# Sequence changes in a nanobody directed at a DUF2384 domain-containing protein

The target was a DUF2384 domain-containing protein from Pseudomonadota, and the binder was a nanobody (VHH) of 113 residues. DUF stands for "domain of unknown function".

Target sequence: MLKRAPRPTADRAKVLSQALSQVAGRLEIGPTEIGQIVGVSQPTASRLLHGSYNLKETGKEWELSTHLVRLYRSLFSLVGGDEALARGWLRSANDAFFGQRPIDVIKRIDGLLNVCDYLDTHRARV

Starting binder sequence: DVQLQASGGGSVQAGGSLRLSCVASQNISSFFFVGWYRQVPGSQRERVALILDNIIYYAGSVEGRFTISRDNAKNSIYLQMNNLKPEDSAVYYCRAKDLKDYWGQGTQVTVSS

Backbone model:
């Protein structure tokens, strides 16, 4: 008989922290930029990416990390699973963002949400 | 759904030019991803030239020789191929993608020495 325990808050923090670490690896975003995007210091971002720090559910870094994971999922789908194209898109100047690179735009909270919405608009096409 | 019709292939001598066209059966102007791939028998399809959102990508082997463009009014994607080489011989496929992935049936390009 399979045992199933309720998922505690610490497990949810571990799951998102692992997802963020995987996204950072796949998009080749280092600790400095992760810290700028999700609002933690570079040493904290380094620990997060190495698995020795878990995000706190009540913090802004949790909310921002959720949006970055959402961004990755949308972008990965739009590029047909081609992670090299995803990395290239992030680092290319884009007229939709006034000539800025999306990787720089997402370092601001409003920019992160705008990029997520931009990608979701393309995914919502019928 | 969307149907893609590729054309413009043929046989040319090395140094020649060809222009490939891909016509979509409906509006693809909002597609995030359009472009051209090619496949040699026994190999996987490889990227040749893509328009990814507002960004143009070329494979290193064709950069400077090939030019991708799109005409949204005609629902068409083009590949101008100049200074063709025998190694450019392949079946060329157009692709358009949003949530769904659409491929043309291909057009043969053969470049002889």
């Amino acid at each position: 008989m399979l045992k199933r325990a309720p998922r505690p808050t610490a497990d949810r923090a571990k799951v998102l922290s692992q997802a963020l670490s995987q996204v950072a690896g796949r998009l080749e975003i280092g600790p400095t930029e992760i810290g700028q995007i999700v609002g933690v210091s570079q040493p904290t971002a380094s620990r997060l990416l190495h698995g020795s720090y878990n995000l706190k559910e009540t913090g802004k870094e949790w909310e921002l990390s959720t949006h970055l994971v959402r961004l990755y999922r949308s972008l990965f789908s739009l590029v047909g699973g081609d992670e090299a194209l995803a990395r290239g898109w992030l680092r290319s100047a884009n007229d939709a963002f006034f000539g800025q690179r999306p990787i720089d735009v997402i370092k601001r909270i409003d920019g992160l949400l705008n990029v997520c919405d931009y990608l979701d608009t393309h995914r919502a096409r019928v | 759904d969307v149907q893609l019709q590729a054309s413009g292939g043929g046989s040319v001598q090395a140094g020649g030019s060809l222009r490939l066209s891909c016509v979509a059966s409906q509006n693809i102007s909002s597609f995030f991803f359009v472009g051209w791939y090619r496949q040699v028998p026994g190999s996987q399809r490889e990227r040749v030239a893509l328009i990814l959102d507002n960004i143009i990508y070329y494979a290193g082997s064709v950069e400077g020789r090939f030019t991708i463009s799109r005409d949204n009014a005609k629902n068409s994607i083009y590949l101008q191929m100049n200074n063709l080489k025998p190694e450019d011989s392949a079946v060329y496929y157009c692709r358009a993608k949003d949530l769904k992935d659409y491929w043309g049936q291909g057009t043969q390009v053969t470049v002889s020495s």

Residues are numbered sequentially along each chain. The target site combined helical residues, including Leu75, Leu78, Val79, Leu85, Trp89, Tyr118, Leu119 and His122, with loop residues such as Gly80, Asp82, Ser92, Asn94, Arg125 and Val126. It therefore offered a greasy, partly aromatic surface bordered by polar and charged groups.

In the starting complex, binder Phe32 and Phe33 (CDR1) and Leu50, Leu52 and Ile55 (CDR2) covered much of the nonpolar surface. Binder Asp53 hydrogen-bonded to target Trp89, Asn94 and Tyr118, while framework Arg47 formed a salt bridge with target Asp82. In CDR3, Lys97 lay against target Leu78 and Gly80, Asp98 paired with target Arg125, and Leu99 rested on target Arg123.

No binding was measured in this work: the structures and the effects of every edit are the output of a prediction model. Each mutant was compared with the parent sequence, meaning the best design up to that point.

## 1. F32L and D53E

The first mutant combined F32L in CDR1 with D53E in CDR2. It was predicted to impair binding severely, and the parent sequence was retained. In the parent, Phe32 contacted target Leu75, Leu78, Trp89, Leu119 and His122, and Asp53 made its three hydrogen bonds. The mutant had no reliably modelled pose, so its contacts could not be read. Leucine lacks the aromatic ring and glutamate is longer than aspartate; either difference may have mattered, but the edits were not separated.

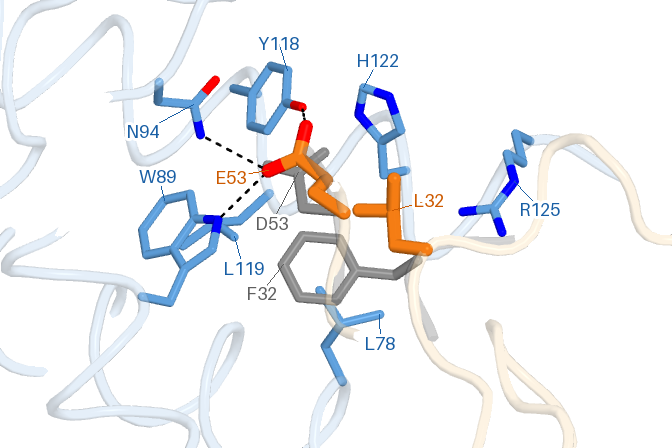
Close-up of F32L and D53E, with the old side chains gray, the new ones orange, and target residues Leu78, Trp89, Asn94, Tyr118, Leu119, His122 and Arg125 blue. The close-ups each come from a single predicted structure, whose polar contacts are dashed; some don't hold up in repeat predictions, and the text doesn't count them.

## 2. I55R and K97F

The second mutant carried I55R in CDR2 and K97F in CDR3. Its predicted affinity was far lower, so neither edit was kept. Ile55 had covered target Trp89 and Ser92, and Lys97 had lain along target Leu78 and Gly80. The model gave no trustworthy placement for the replacements. One edit put a charge where a nonpolar side chain had been and the other removed a charge, which perhaps suited neither place, though the pair hides their separate effects.

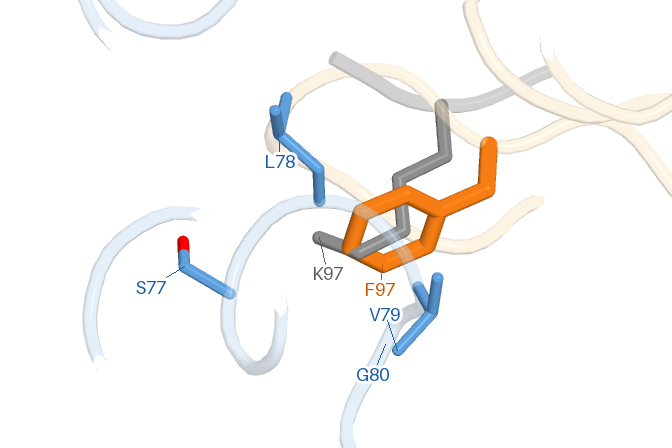
Close-up of K97F with target residues Ser77, Leu78, Val79 and Gly80.

## 3. D98S and L99S

Two neighbouring CDR3 residues were changed to serine, D98S and L99S. Together they were predicted to improve binding, and both were carried into a new parent sequence. Asp98 had formed a salt bridge with target Arg125; Ser98 made only marginal contact with target Ser77, Leu78 and His122. Ser99 still lay against target Arg123, and its side chain gained a hydrogen bond to the backbone of target Arg125. That polar contact, unavailable to leucine, may have helped offset the lost salt bridge. Contact between binder Phe33 and target Leu85 also disappeared, and the edits' individual shares are unknown.

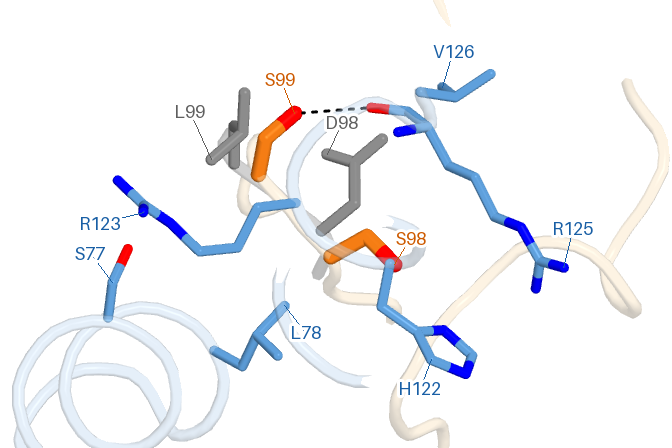
Close-up of D98S and L99S with target residues Ser77, Leu78, His122, Arg123, Arg125 and Val126.

## 4. L52F and K97S

L52F in CDR2 was paired with K97S in CDR3. The mutant scored below the parent sequence, which stayed in place. Phe52 kept the contacts of Leu52 with target Leu85 and Trp89. Lys97, by contrast, had hydrogen-bonded to the backbone of target Ser77 and covered Leu78 and Gly80, whereas Ser97 only grazed those residues. The shorter serine probably reached less of the surface. Binder Arg95 gained a hydrogen bond to the backbone of target Gly80, but Phe32 lost Leu75 and Arg47 lost its packing against Leu85.

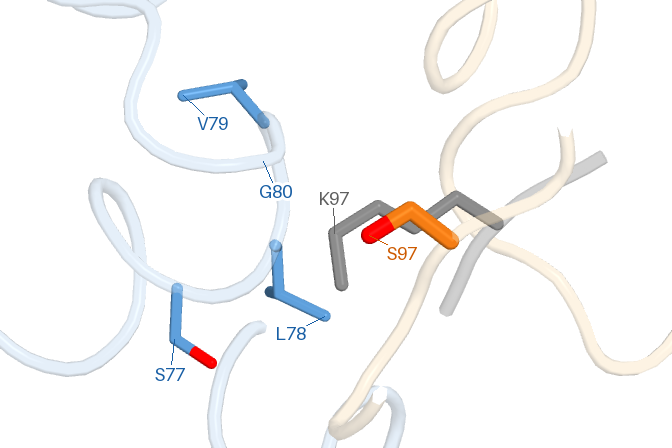
Close-up of K97S with target residues Ser77, Leu78, Val79 and Gly80.

## 5. F31Y and L50I

F31Y in CDR1 was tested with L50I in CDR2. The pair was predicted to be neutral, and the parent sequence was not replaced. Residue 31 had no stable target contact with either side chain, while residue 50 remained against target Leu85 as leucine or isoleucine. These two are similar in size and both nonpolar, which fits the small effect. Elsewhere, Phe33 regained Leu85, Leu52 gained Val79, and Tyr57 hydrogen-bonded to the backbone of target Gly88; against this, Phe32 lost Leu75 and Asp53 lost its packing on Trp89.

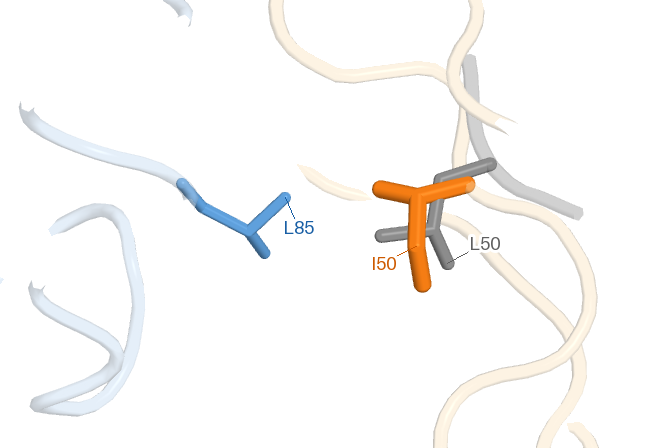
Close-up of L50I with target residue Leu85.

## 6. F32V and L52P

This mutant joined F32V in CDR1 to L52P in CDR2. A large loss of affinity was predicted, and the parent sequence was kept. Phe32 had spanned five target residues, from Leu75 to His122, and Leu52 had covered Leu85 and Trp89. No dependable bound arrangement emerged for the mutant. Valine is much smaller than phenylalanine and proline restricts the backbone, so both edits are plausible contributors, but the result cannot be divided between them.

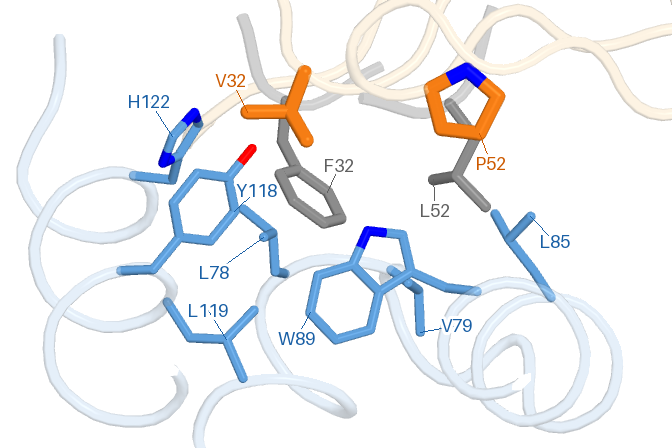
Close-up of F32V and L52P with target residues Leu78, Val79, Leu85, Trp89, Tyr118, Leu119 and His122.

## 7. F32N and D53S

F32N placed a polar side chain in CDR1, and D53S removed a charge from CDR2. The combination was predicted to be strongly deleterious and was discarded. Phe32 had sat among mainly nonpolar target residues, while Asp53 had hydrogen-bonded to target Trp89, Asn94 and Tyr118. The predicted complex was too uncertain to show what replaced these contacts. Asparagine probably suits the greasy surface poorly, although the serine edit may have contributed as much.

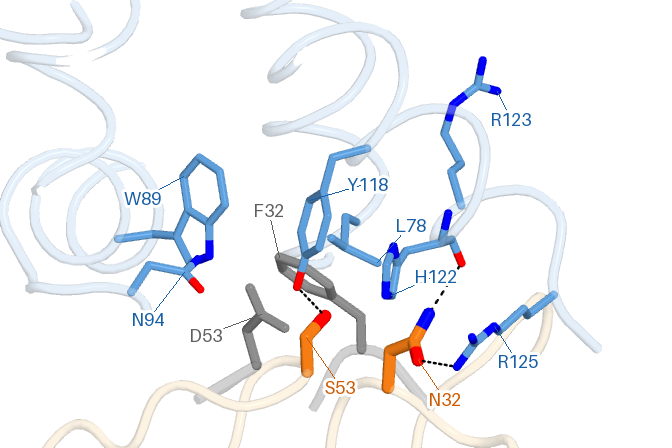
Close-up of F32N and D53S with target residues Leu78, Trp89, Asn94, Tyr118, His122, Arg123 and Arg125.

## 8. N54G and K100G

Two glycines were introduced, N54G in CDR2 and K100G in CDR3. The mutant was predicted to bind more tightly, and both edits entered the parent sequence. Asn54 had hydrogen-bonded to target Asn94, and Gly54 made no lasting contact. Lys100 had made none, but Gly100 formed a backbone-to-backbone hydrogen bond with target Val126. The Ser99 side chain also gained hydrogen bonds to the backbones of target Arg123 and Val126, and Phe32 reached Val79. The flexibility of glycine may have allowed CDR3 to sit closer, but the two edits were never tested apart.

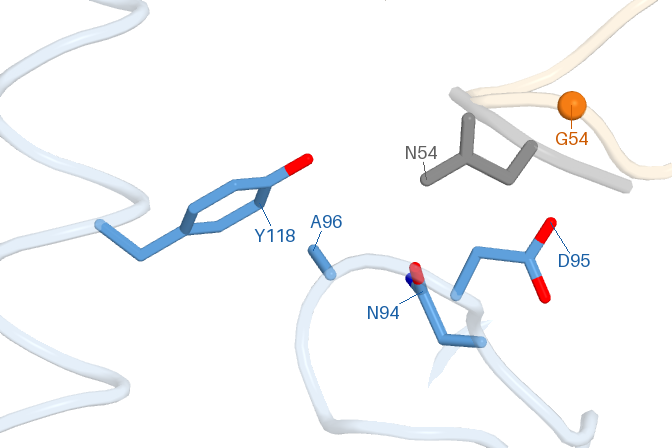
Close-up of N54G with target residues Asn94, Asp95, Ala96 and Tyr118.

## 9. F33L

F33L was a single edit in CDR1. It scored above the parent sequence and was carried forward. Phe33 had rested on target Val79, whereas Leu33 lay against Leu85. Lys97 gained contact with Val79 as Phe32 gave it up. Because nothing else changed, the predicted gain belongs to this edit. The smaller, still nonpolar side chain may have fitted this part of the surface better, though the modest exchange of contacts does not prove it.

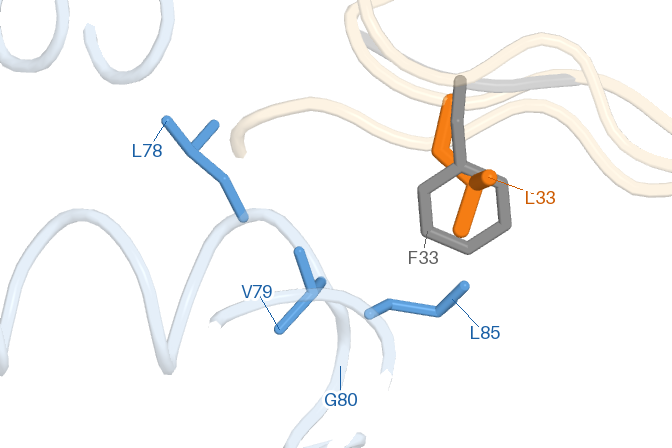
Close-up of F33L with target residues Leu78, Val79, Gly80 and Leu85.

## 10. F32Y and S98T

F32Y added a hydroxyl group in CDR1, and S98T enlarged a small CDR3 side chain. Predicted affinity was much lower, and the parent sequence remained. Phe32 had contacted target Leu75, Leu78, Trp89, Leu119 and His122; Ser98 had only marginal contacts, including His122 and Arg125. The mutant's pose was not predicted with confidence. Tyrosine keeps the aromatic ring, so its added polar group may have been unwelcome among nonpolar neighbours, but S98T cannot be excluded as a cause.

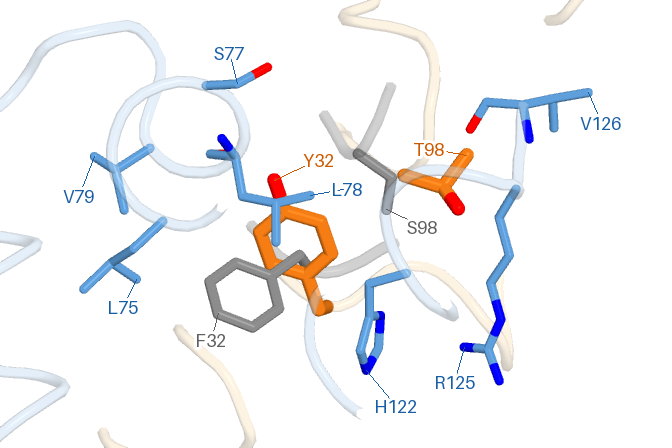
Close-up of F32Y and S98T, the mutant laid onto the earlier design's pose, with target residues Leu75, Ser77, Leu78, Val79, His122, Arg125 and Val126.

## 11. D53I and Y102R

D53I in CDR2 was combined with Y102R in CDR3. The mutant was predicted to bind far more weakly, leaving the parent sequence unchanged. Asp53 had supplied hydrogen bonds to target Trp89, Asn94 and Tyr118, while Tyr102 had only brushed Val126. The model offered no secure pose for the mutant. An isoleucine side chain cannot form the hydrogen bonds made by aspartate, a likely part of the loss, though the new arginine was not examined alone.

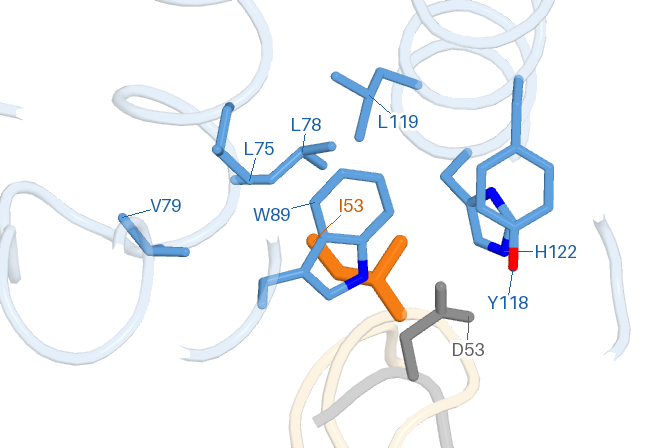
Close-up of D53I with target residues Leu75, Leu78, Val79, Trp89, Tyr118, Leu119 and His122.

## 12. I55R and K97F

I55R and K97F were tried again, now in the improved parent sequence. They were once more predicted to be severely deleterious, and neither was retained. This time the contacts could be read. Arg55 hydrogen-bonded to target Ser92 but no longer covered Trp89. Phe97 still lay against Ser77, Leu78 and Gly80, but lost Val79 and the lysine's hydrogen bond to the Ser77 backbone. Leu33 also lost Leu85. Phenylalanine has no side-chain group to replace that hydrogen bond, which may explain part of the effect.

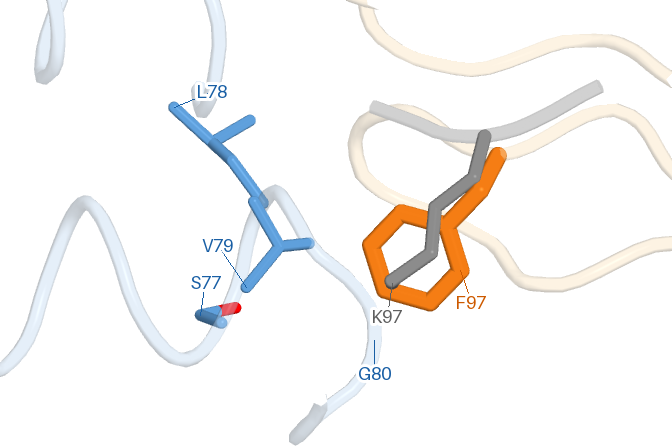
Close-up of K97F with target residues Ser77, Leu78, Val79 and Gly80.

## 13. F31Y

F31Y was tested alone. It was predicted to be neutral, and the parent sequence was kept. Both Phe31 and Tyr31 touched only the margin of target Val126, so a hydroxyl group there probably had little to act on. Tyr57 gained contact with target Leu85, without a clear predicted benefit.

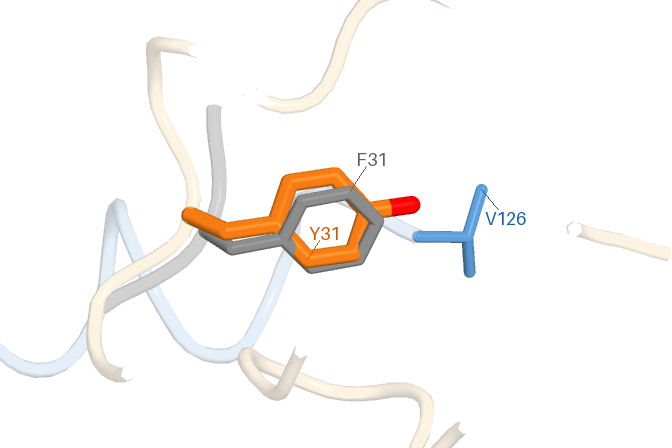
Close-up of F31Y with target residue Val126.

## 14. F32Y and L33M

F32Y was paired with L33M, its neighbour in CDR1. The mutant was predicted to impair binding severely, and the parent sequence stood. Phe32 had covered its five-residue patch, and Leu33 had rested on target Leu85. No credible set of mutant contacts was obtained. Methionine is also nonpolar, so polarity offers no simple objection to L33M; the tyrosine hydroxyl is a possible cause, but the pair leaves this open.

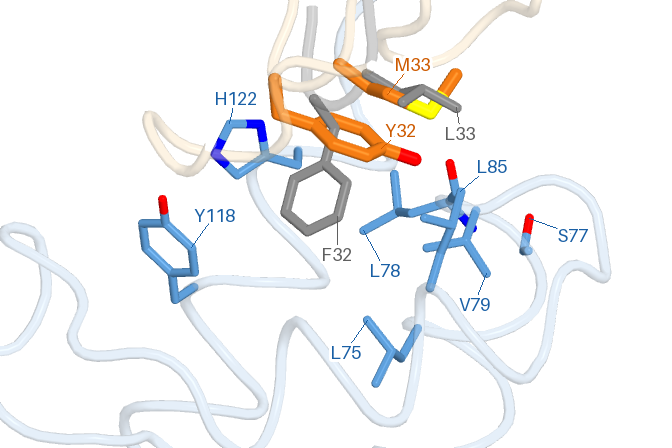
Close-up of F32Y and L33M, the mutant laid onto the earlier design's pose, with target residues Leu75, Ser77, Leu78, Val79, Leu85, Tyr118 and His122.

## 15. R95N

R95N was a single edit in CDR3. Predicted affinity was lower, and arginine was kept. Arg95 had only marginal contact with target Val79 and Gly80, and Asn95 had no steady contact. Larger changes appeared nearby: Lys97 lost its hydrogen bond to the Ser77 backbone and its packing on Leu78, while Arg47 lost Leu85. Leu33 gained Val79 and Tyr57 gained Leu85. The shorter, uncharged asparagine may have supported the surrounding contacts less well.

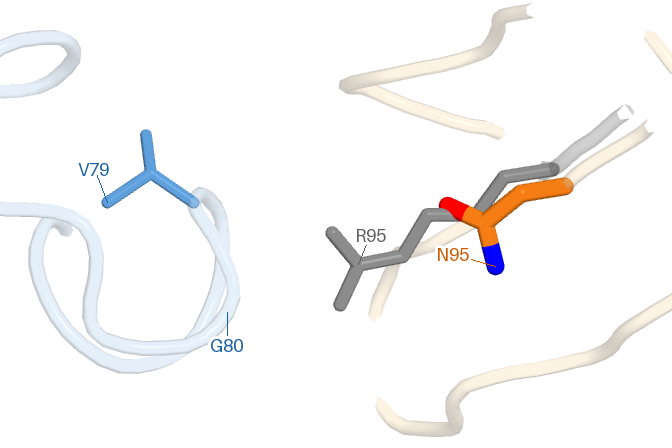
Close-up of R95N with target residues Val79 and Gly80.

## 16. L52M and K97Y

L52M in CDR2 accompanied K97Y in CDR3. The mutant scored below the parent sequence, and neither edit was adopted. Met52 kept target Leu85 and Trp89, and Tyr97 reproduced the lysine's contacts, including the hydrogen bond to the Ser77 backbone. The losses lay elsewhere: Phe32 no longer touched Leu75, nor Ser99 Arg123. The contacts at the edited positions therefore do not explain the predicted decline.

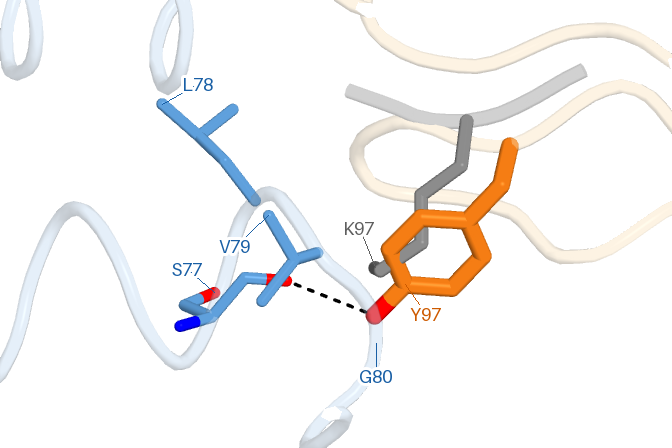
Close-up of K97Y with target residues Ser77, Leu78, Val79 and Gly80.

## 17. F32V and S99I

F32V in CDR1 was combined with S99I in CDR3. A severe loss of binding was predicted, and the parent sequence was retained. Val32 kept only target Leu78 and His122 of the five residues touched by Phe32. Ile99 still lay against Arg123 but lost the serine's hydrogen bond to that residue's backbone. Leu33 lost Leu85 and Lys97 lost Val79, despite new contacts from Leu52 and Tyr57. Valine's smaller size fits the reduced coverage, although both edits may have contributed.

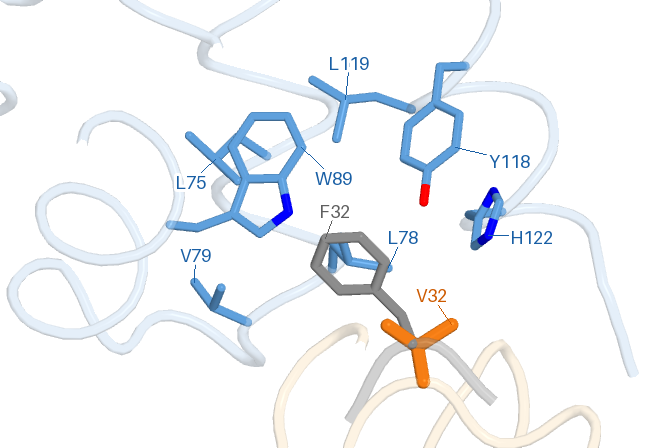
Close-up of F32V with target residues Leu75, Leu78, Val79, Trp89, Tyr118, Leu119 and His122.

## The final design

The best design was the parent sequence established by F33L. It carried F33L, N54G, D98S, L99S and K100G, and its predicted affinity was far higher than that of the starting binder.

Final binder sequence: DVQLQASGGGSVQAGGSLRLSCVASQNISSFFLVGWYRQVPGSQRERVALILDGIIYYAGSVEGRFTISRDNAKNSIYLQMNNLKPEDSAVYYCRAKSSGDYWGQGTQVTVSS

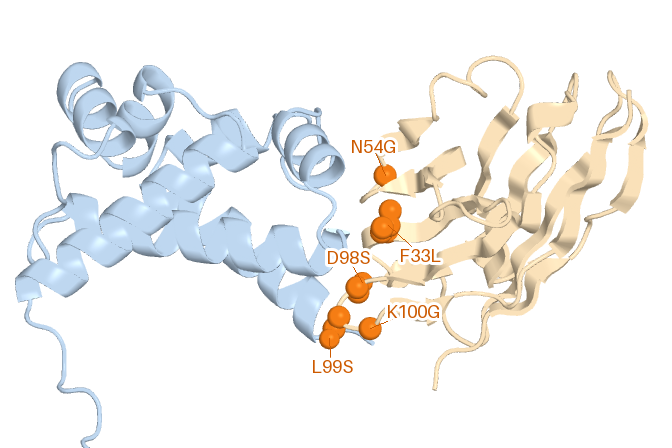
The whole final complex, with the target pale blue, the binder pale orange, and the side chains that differ from the start shown as orange spheres.

## What this target wants from a binder

The predictions favored a large, purely nonpolar aromatic side chain at binder position 32, facing target Leu75, Leu78, Trp89, Leu119 and His122. Leucine, valine, asparagine and tyrosine all accompanied large losses there, but always alongside a second edit. At position 33, leucine was favored over phenylalanine, the clearest gain because it was tested alone.

Aspartate was favored at position 53, where it hydrogen-bonded to target Trp89, Asn94 and Tyr118. Glutamate, serine and isoleucine all appeared in much weaker mutants, again never alone. Nonpolar side chains suited positions 50, 52 and 55. Isoleucine seemed tolerated at 50; at 52, leucine remained the safest choice, since phenylalanine, methionine and proline occurred only in weaker pairs. Arginine at 55 is best avoided, with the caution that it was always joined to K97F.

In CDR3, lysine at 97 was favored for reaching the Ser77 backbone while covering Leu78, Val79 and Gly80; its substitutes all came in weaker pairs. Arginine at 95 was worth keeping despite its slight contact. Serines at 98 and 99 were favored as a pair, as were glycines at 54 and 100, but their separate contributions remain unknown. Framework Arg47, which faces target Asp82, was never varied, so its importance is inferred only from its salt bridge. Position 31 accepted phenylalanine or tyrosine equally, and offers little to gain from that exchange.